# A Minibinder at the Strands and Loops of a NUDIX Hydrolase

A loop phenylalanine marks this site on a NUDIX hydrolase from Actinomycetota, flanked by greasy strands and charged side chains. The binder is a 66-residue protein with two helices. All structures and outcomes here are computed predictions, and none comes from an assay.

Target: MTGAGAGFRVVGTRTLVDEAFLAVERMHLLGPDGRAFERVRVRHPGAVAVVPVDGDDVWLIEQYRAPLERAILEIPAGKLDLPGDDPELAAHRELEEEVGMRTPTLTRLSVIATSAGFSDERIVLYRTGPLEPVPSRPHGIEETTARIVRMSFAEAVAMARSGALEDAKTVVGLLQAAALR

Starting binder: SRYAHLRADDFTVDELRNVIQAVAGDLNDYADDPEKREHYENARELLERLYPLLREKERLDAEEAQ

Folding the sequences together gives this model.
């Protein structure tokens, strides 16, 4: 299916930026024919995203995205940028902070690459078990002004199938959550 | 500056744009989060370094095309 390295090898890296939130490296590589070349890589700590489903309902966030100049519907998500951060713990934290919900269980749906052309960023996607309300703790102007949207899970999935949703992780998460039996 | 070592020759224009995009996203993510204040400040400083490098690289590429 996928070839492991596909005949490419990383033979060295030189660090350009080294921060907890982001690193930038210049990579030295050999191609399948032995040809040397270089690429810049943005190292990313990773992220989580959570599909909050309980019964027939799902909870999404309608959040302003300045680069799009409008609000779009998304599942809750956050970066793995705390020391020792664990994807499952981060998923619980983001669910509580952004949506005001707690769940006893998370089911891992997938791990997706989001910007493979220049970054090693990965998002771990989860679906929730049953939901219990808790106080939310949003951060920043976009999150504190966001609206929590409760809708039919079937309707949200239909929107993902039809192209009515714009956010990639939200489309993937909804479709994968719907595929669980 | 903690990023003064970065030079235009370290990047292509497209690479600079990609890095700027990533840093700008981080800056937005950390805005108004007191637990991430140092991340925010460092991301802002990095972005302030990268824009002049992008402008310099664009100028150099334009001169080569002439």
């Amino acid at each position: 299916m996928t070839g492991a390295g596909a005949g490419f090898r990383v033979v060295g890296t030189r660090t350009l930026v080294d921060e907890a939130f982001l690193a930038v490296e210049r990579m030295h590589l050999l191609g399948p024919d032995g040809r040397a070349f270089e690429r810049v890589r943005v190292r990313h700590p990773g992220a989580v995203a959570v599909v909050p489903v309980d019964g027939d309902d799902v909870w999404l966030i309608e959040q302003y995205r300045a680069p799009l100049e409008r609000a779009i519907l998304e599942i809750p998500a956050g970066k793995l940028d705390l020391p020792g951060d664990d994807p499952e713990l981060a998923a619980h934290r983001e669910l509580e902070e952004e949506v005001g919900m707690r769940t006893p269980t998370l089911t891992r749906l997938s791990v997706i690459a989001t910007s493979a052309g220049f970054s090693d960023e990965r998002i771990v996607l989860y679906r929730t078990g049953p939901l219990e309300p808790v106080p939310s703790r949003p951060h920043g102007i976009e999150e504190t002004t966001a609206r929590i949207v409760r809708m039919s899970f079937a309707e949200a999935v239909a929107m993902a199938r039809s192209g009515a949703l714009e956010d990639a992780k939200t489309v993937v998460g909804l479709l994968q959550a719907a595929a669980l039996r | 500056s903690r990023y003064a070592h970065l030079r235009a020759d370290d990047f292509t224009v497209d690479e600079l744009r990609n890095v700027i995009q990533a840093v700008a996203g981080d800056l937005n993510d950390y805005a108004d989060d007191p637990e991430k204040r140092e991340h925010y400040e460092n991301a802002r400083e990095l972005l302030e370094r990268l824009y002049p490098l992008l402008r310099e690289k664009e100028r150099l590429d334009a001169e080569e095309a002439q």

Both binder helices meet that phenylalanine, target F21, while the binder's N-terminal loop follows the strand carrying target L16 and V17. Each round mutates the working design, the best so far, and is judged against it. Mutated residues are always the binder's, and their contact partners the target's.

## The strand edge and the phenylalanine loop

Round 1 introduces L6->I/A31->L/L46->I. L6 rests on target L16 and V17, L46 rests on V17, and A31 has no lasting partner. Set against the working design, the variant is inferior in predicted binding and is dropped. I46 still meets V17, but I6 reaches only L16. Branching nearer the backbone may suit this strand less well, though other contacts form elsewhere.

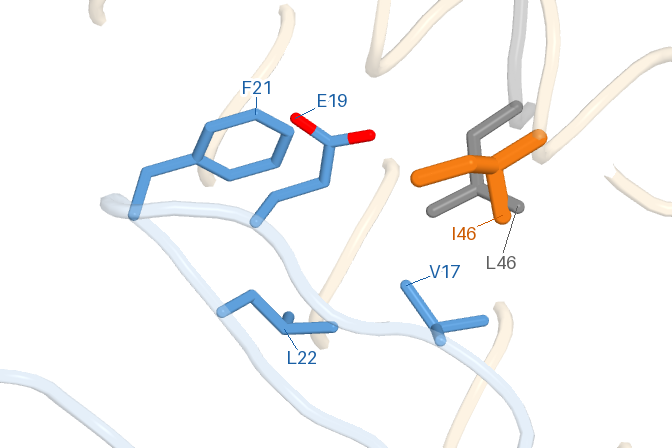
L46->I near target V17, E19, F21 and L22, with the old side chain gray, the new one orange and target residues blue. Each close-up shows one of several predicted models, with close polar atoms joined by dashes; only those that persist from model to model count as bonds in the text.

In round 2, Y3->Q/D9->E/D26->G, Y3 starts out hydrogen-bonded to target E19, D9 grazes R26, and D26 lies against F21 while pairing with K79. The variant is predicted to underperform the working design badly. No reliable complex emerges. Glycine removes a contacting side chain and tends to loosen helices, but losing the tyrosine could also matter.

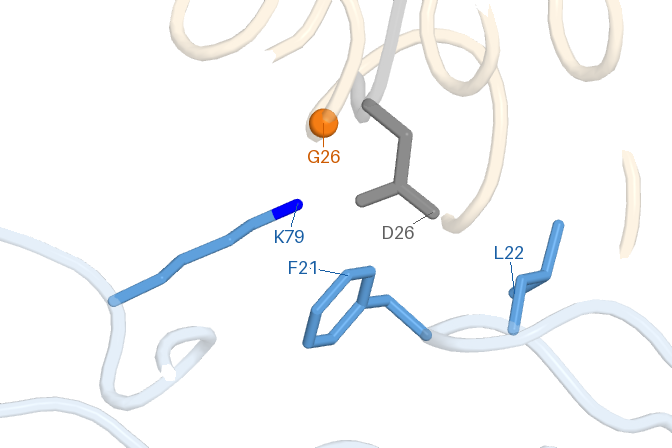
D26->G near target F21, L22 and K79.

Round 3 tries V23->W/H39->F/A43->M. V23 touches target L22, while H39 and A43 flank F21. Predicted affinity is sharply reduced, and the binder's placement becomes uncertain. All three replacements are larger, so crowding is a plausible cause.

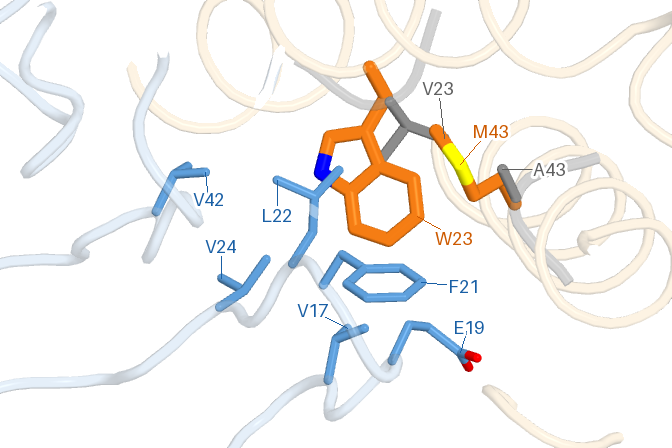
V23->W and A43->M near target V17, F21, L22 and V24.

## Along the first helix

Round 4 brings E15->Q/A22->I. E15 lies against target V40 and hydrogen-bonds to its backbone, and A22 brushes target L22 and V42. The variant is modelled to engage the target far less strongly than the working design, with no dependable binding geometry. Either the lost charge or the added bulk could be responsible.

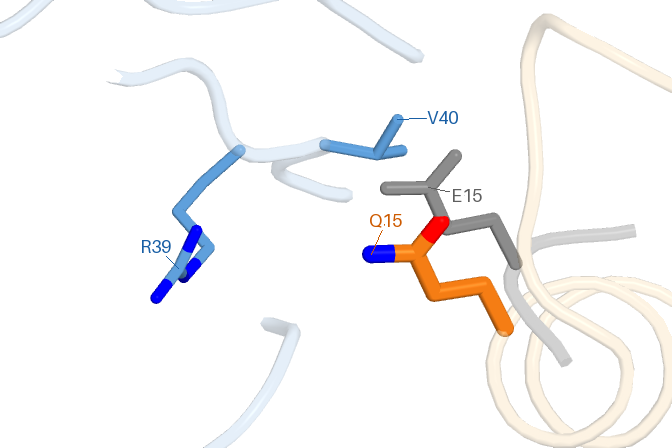
E15->Q beside target R39 and V40.

Round 5 makes D26->F/K36->R. D26 contacts target F21 and forms a salt bridge with K79, while K36 forms one with D81. Predicted binding is superior, and this becomes the working design. F26 spreads across target F21, L22, H44, P45 and K79, and binder D29 takes over the pairing with K79. R36 keeps its bridge and also leans on L82. An aromatic ring probably covers this largely nonpolar patch better than a carboxylate, although the two mutations are not tested apart.

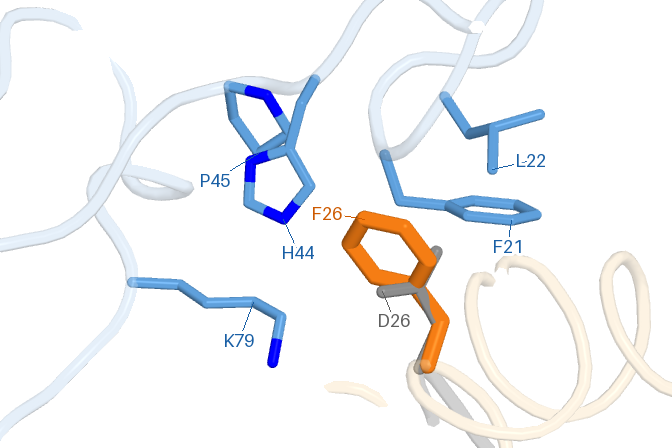
D26->F among target F21, L22, H44, P45 and K79.

Round 6 tests D10->S/E15->I. D10 pairs with target R14, touches L16 and hydrogen-bonds to R26 through backbone, while E15 now pairs with R26 besides contacting V40. The variant falls far short of the working design in the prediction. Only the backbone bond at position 10 and the packing against V40 survive, suggesting that the target's arginines favor acidic partners.

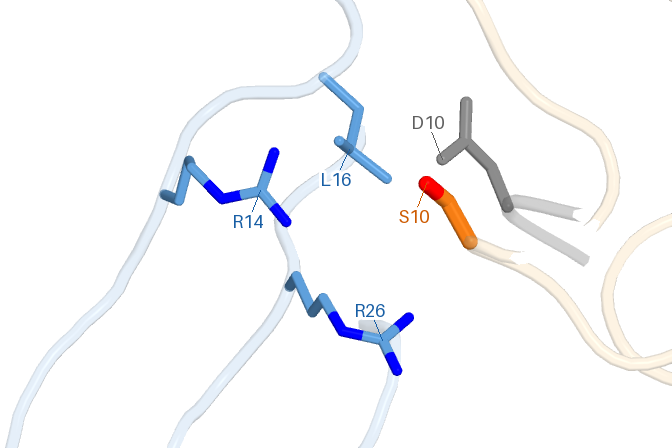
D10->S near target R14, L16 and R26.

## The nonpolar face of the strands

Round 7 applies F11->W/L46->M, where F11 sits on target L16 and L46 on V17. Computed affinity drops steeply. W11 additionally reaches target V24 and V40, and M46 reaches F21 and L22, yet binder D10, E15 and N42 each give up an interaction. The longer side chains may gain their reach by displacing neighbors.

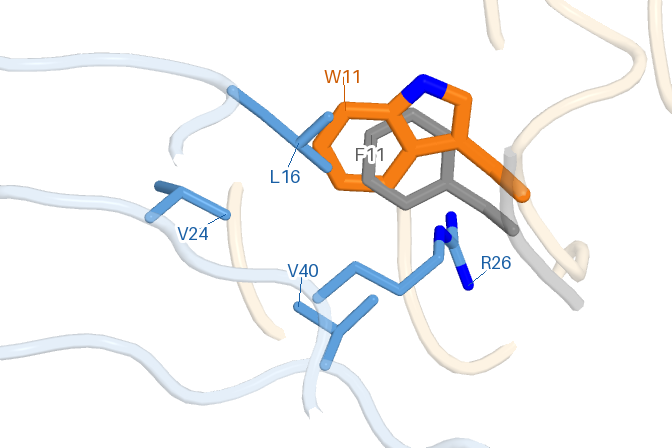
F11->W near target L16, V24, R26 and V40.

Round 8 carries R2->Y/V23->I. R2 forms a salt bridge with target E19, and V23 nestles against L22. The variant is expected to engage the target much less strongly than the working design. Y2 finds no steady partner, I23 only skims L22, and binder N42 lets go of E19. Position 23 may have little spare room, though this pairing cannot show which mutation matters.

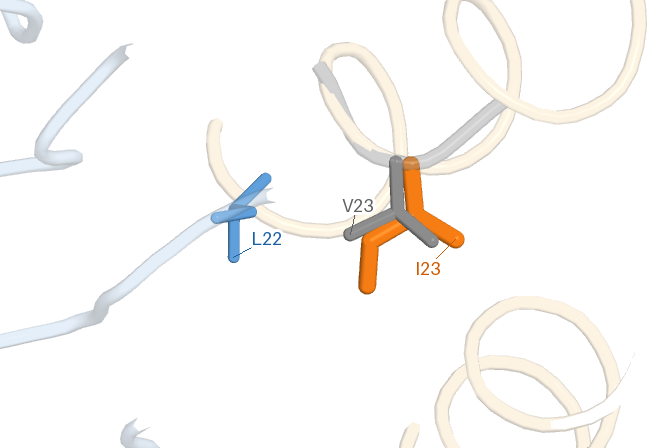
V23->I beside target L22.

## The helices and the charged rim

Round 9 combines A22->S/G25->D/P52->M. A22 contacts target V42, while G25 and P52 have no regular partners. Set against the working design, the variant is superior in predicted binding and replaces it. S22 only brushes target L22, V42 and F118, and neither D25 nor M52 makes a steady contact. The interface does not explain the gain, but replacing glycine and proline may stabilize the helices.

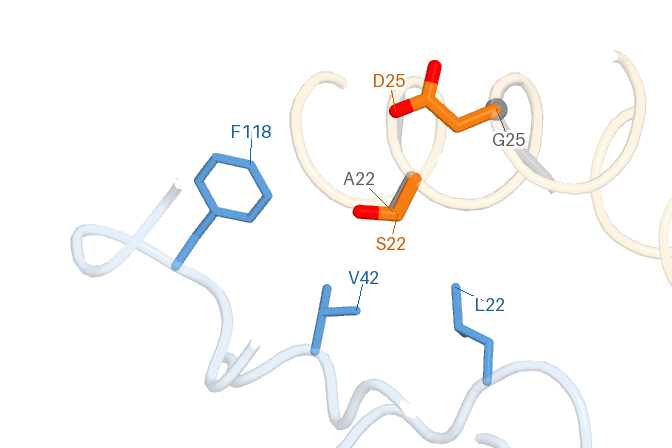
A22->S and G25->D, with target L22, V42 and F118.

Round 10 introduces N18->R/D29->R/Y30->E. N18 touches target F118, D29 pairs with K79, and Y30 lies against K79 and D81, hydrogen-bonding to the latter. The variant is predicted to underperform the working design. R18 stays on F118, and R29 pairs with D81 but brings positive charge close to K79. E30 merely grazes G140 and I141. Repulsion and lost aromatic packing may both contribute.

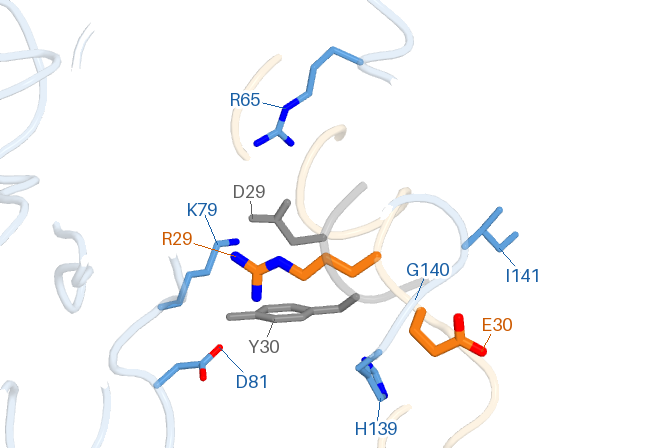
Y30->E and D29->R near target K79, D81, G140 and I141.

Round 11 tries E15->W/N42->I. E15 holds target R26 and V40, and N42 borders F21. Predicted affinity is greatly reduced, and no trustworthy complex forms. Removing the glutamate again accompanies a large loss, though always alongside another mutation.

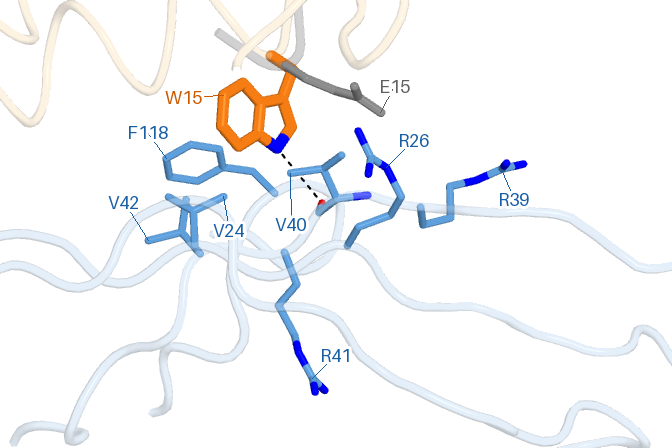
E15->W near target V24, R26, V40 and V42.

## The N-terminal loop and the supporting helices

Round 12 makes H5->Y/R49->Q. H5 hydrogen-bonds to the backbone of target L16, and R49 has no steady partner. The variant is modelled to engage the target about as strongly as the working design, which stays unchanged. Y5 preserves the bond and Q49 remains free, which may explain the tolerance.

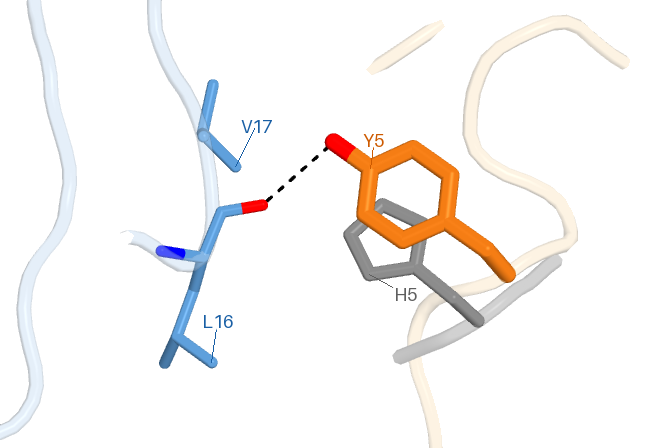
H5->Y beside target L16 and V17.

Round 13 tests L27->V/Y51->E, at two positions without lasting target contacts. Predicted binding is superior, and both mutations join the working design. Neither new residue settles on the target. Elsewhere, binder S22 meets V42 and Y30 returns to F21, while D10 leaves L16 and E15 loses its bond to the V40 backbone. Any benefit seems indirect, perhaps through the seating of the helices.

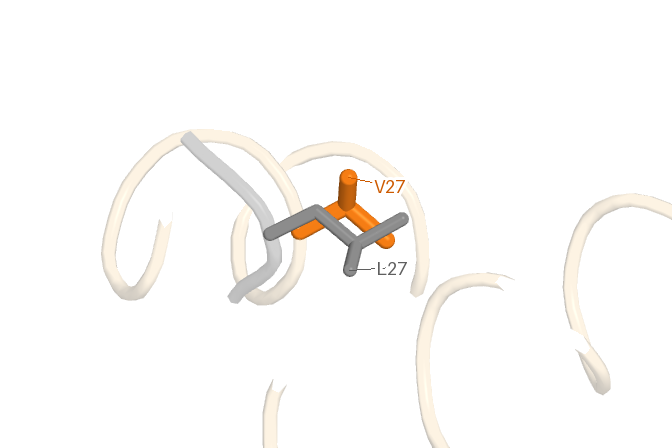
L27->V, with no target residue near enough to draw.

Round 14 brings R2->M/E35->F. R2 pairs with target E19, and E35 has no regular partner. In the prediction the variant performs like the working design, and it is not adopted. Neither replacement holds the target, though binder N42 regains a hydrogen bond to E19. The salt bridge thus looks dispensable, shifting suspicion in round 8 toward V23->I.

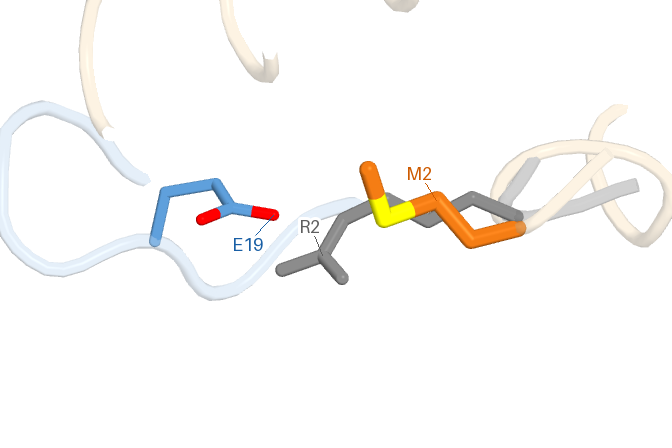
R2->M near target E19.

Round 15 applies F11->V/D25->E. F11 covers target L16, and D25 by now pairs with K79. Computed affinity is heavily reduced, with no credible placement of the binder. Valine may be too short to cover L16, or the longer acid may fit poorly beside K79.

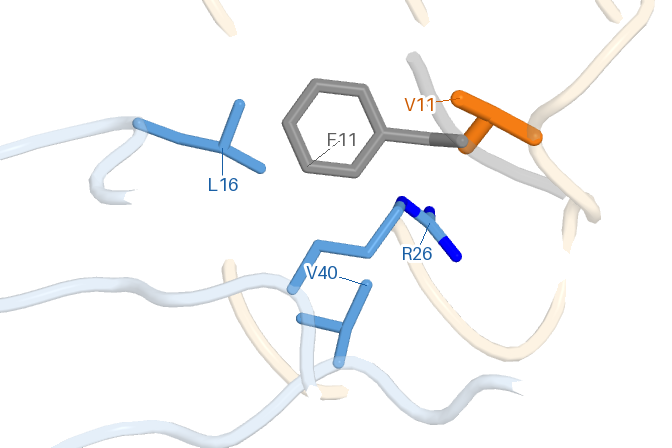
F11->V near target L16, R26 and V40, with the variant laid onto the earlier design's pose.

Round 16 combines L6->F/D32->E/R36->E. L6 spans target L16 and V17, D32 brushes G140 and I141, and R36 pairs with D81. The variant is expected to engage the target far less strongly than the working design. F6 retains both partners and E32 touches G140, but E36 loses D81, as expected of like charges. Binder H5 also loses its backbone bond and D10 its bridge to R14, so the larger ring may disturb the loop.

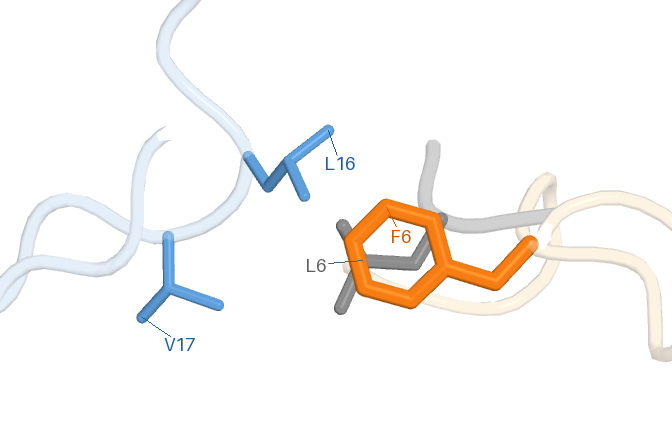
L6->F beside target L16 and V17.

Round 17 tries F11->W/L46->W, again at residues resting on target L16 and V17 respectively. Set against the working design, the variant is far inferior in predicted binding. Its position on the target is unresolved, plausibly because the tryptophans overfill the space.

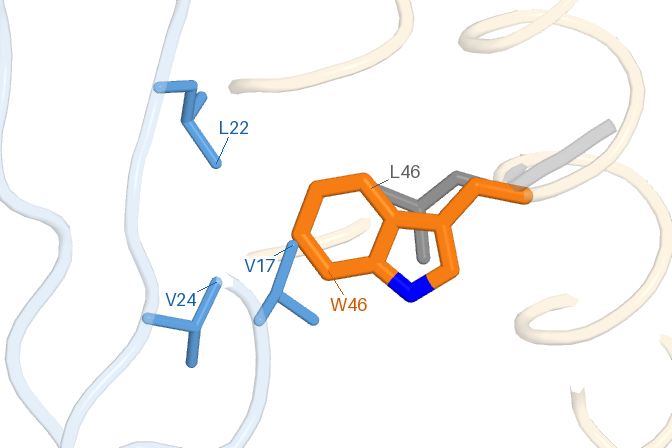
L46->W near target V17, L22 and V24, with the variant laid onto the earlier design's pose.

## The interface as a whole

The best design is that of round 13, carrying A22->S/G25->D/D26->F/L27->V/K36->R/Y51->E/P52->M. It is predicted to bind far better than the starting binder, with a confidently modelled interface.

Final binder: SRYAHLRADDFTVDELRNVIQSVADFVNDYADDPERREHYENARELLERLEMLLREKERLDAEEAQ

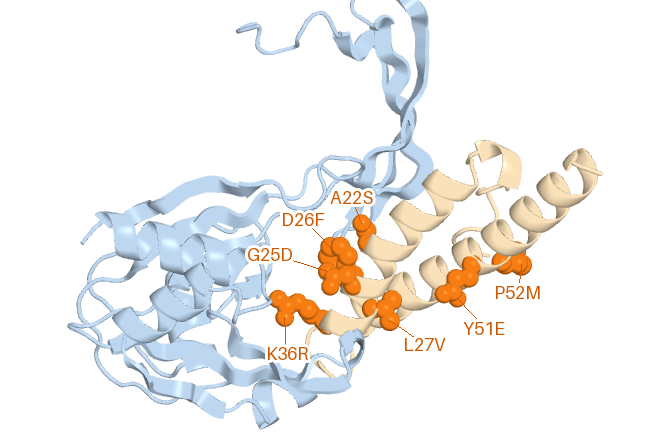
The final complex, with the target pale blue, the binder pale orange and side chains that differ from the start as orange spheres.

Because mutations come in groups, each position's preference is an inference. The predictions favor surrounding target F21 with an aromatic ring at binder position 26, supported by Y30, H39, N42 and A43. Along the strands they favor the original nonpolar shapes: binder L6, F11 and L46 against target L16 and V17, and binder V23 against target L22.

Around this core they favor complementary charge: acids at binder positions 10 and 15 for target R14 and R26, aspartates at 25 and 29 for target K79, and arginine at 36 for target D81. Binder positions 2 and 5 appear tolerant, and removing glycine and proline from the helices may help. The predictions argue against extra bulk at 11, 23 and 46, a small side chain at 11 or 26, loss of the acid at 15, and charge reversal at 29 or 36.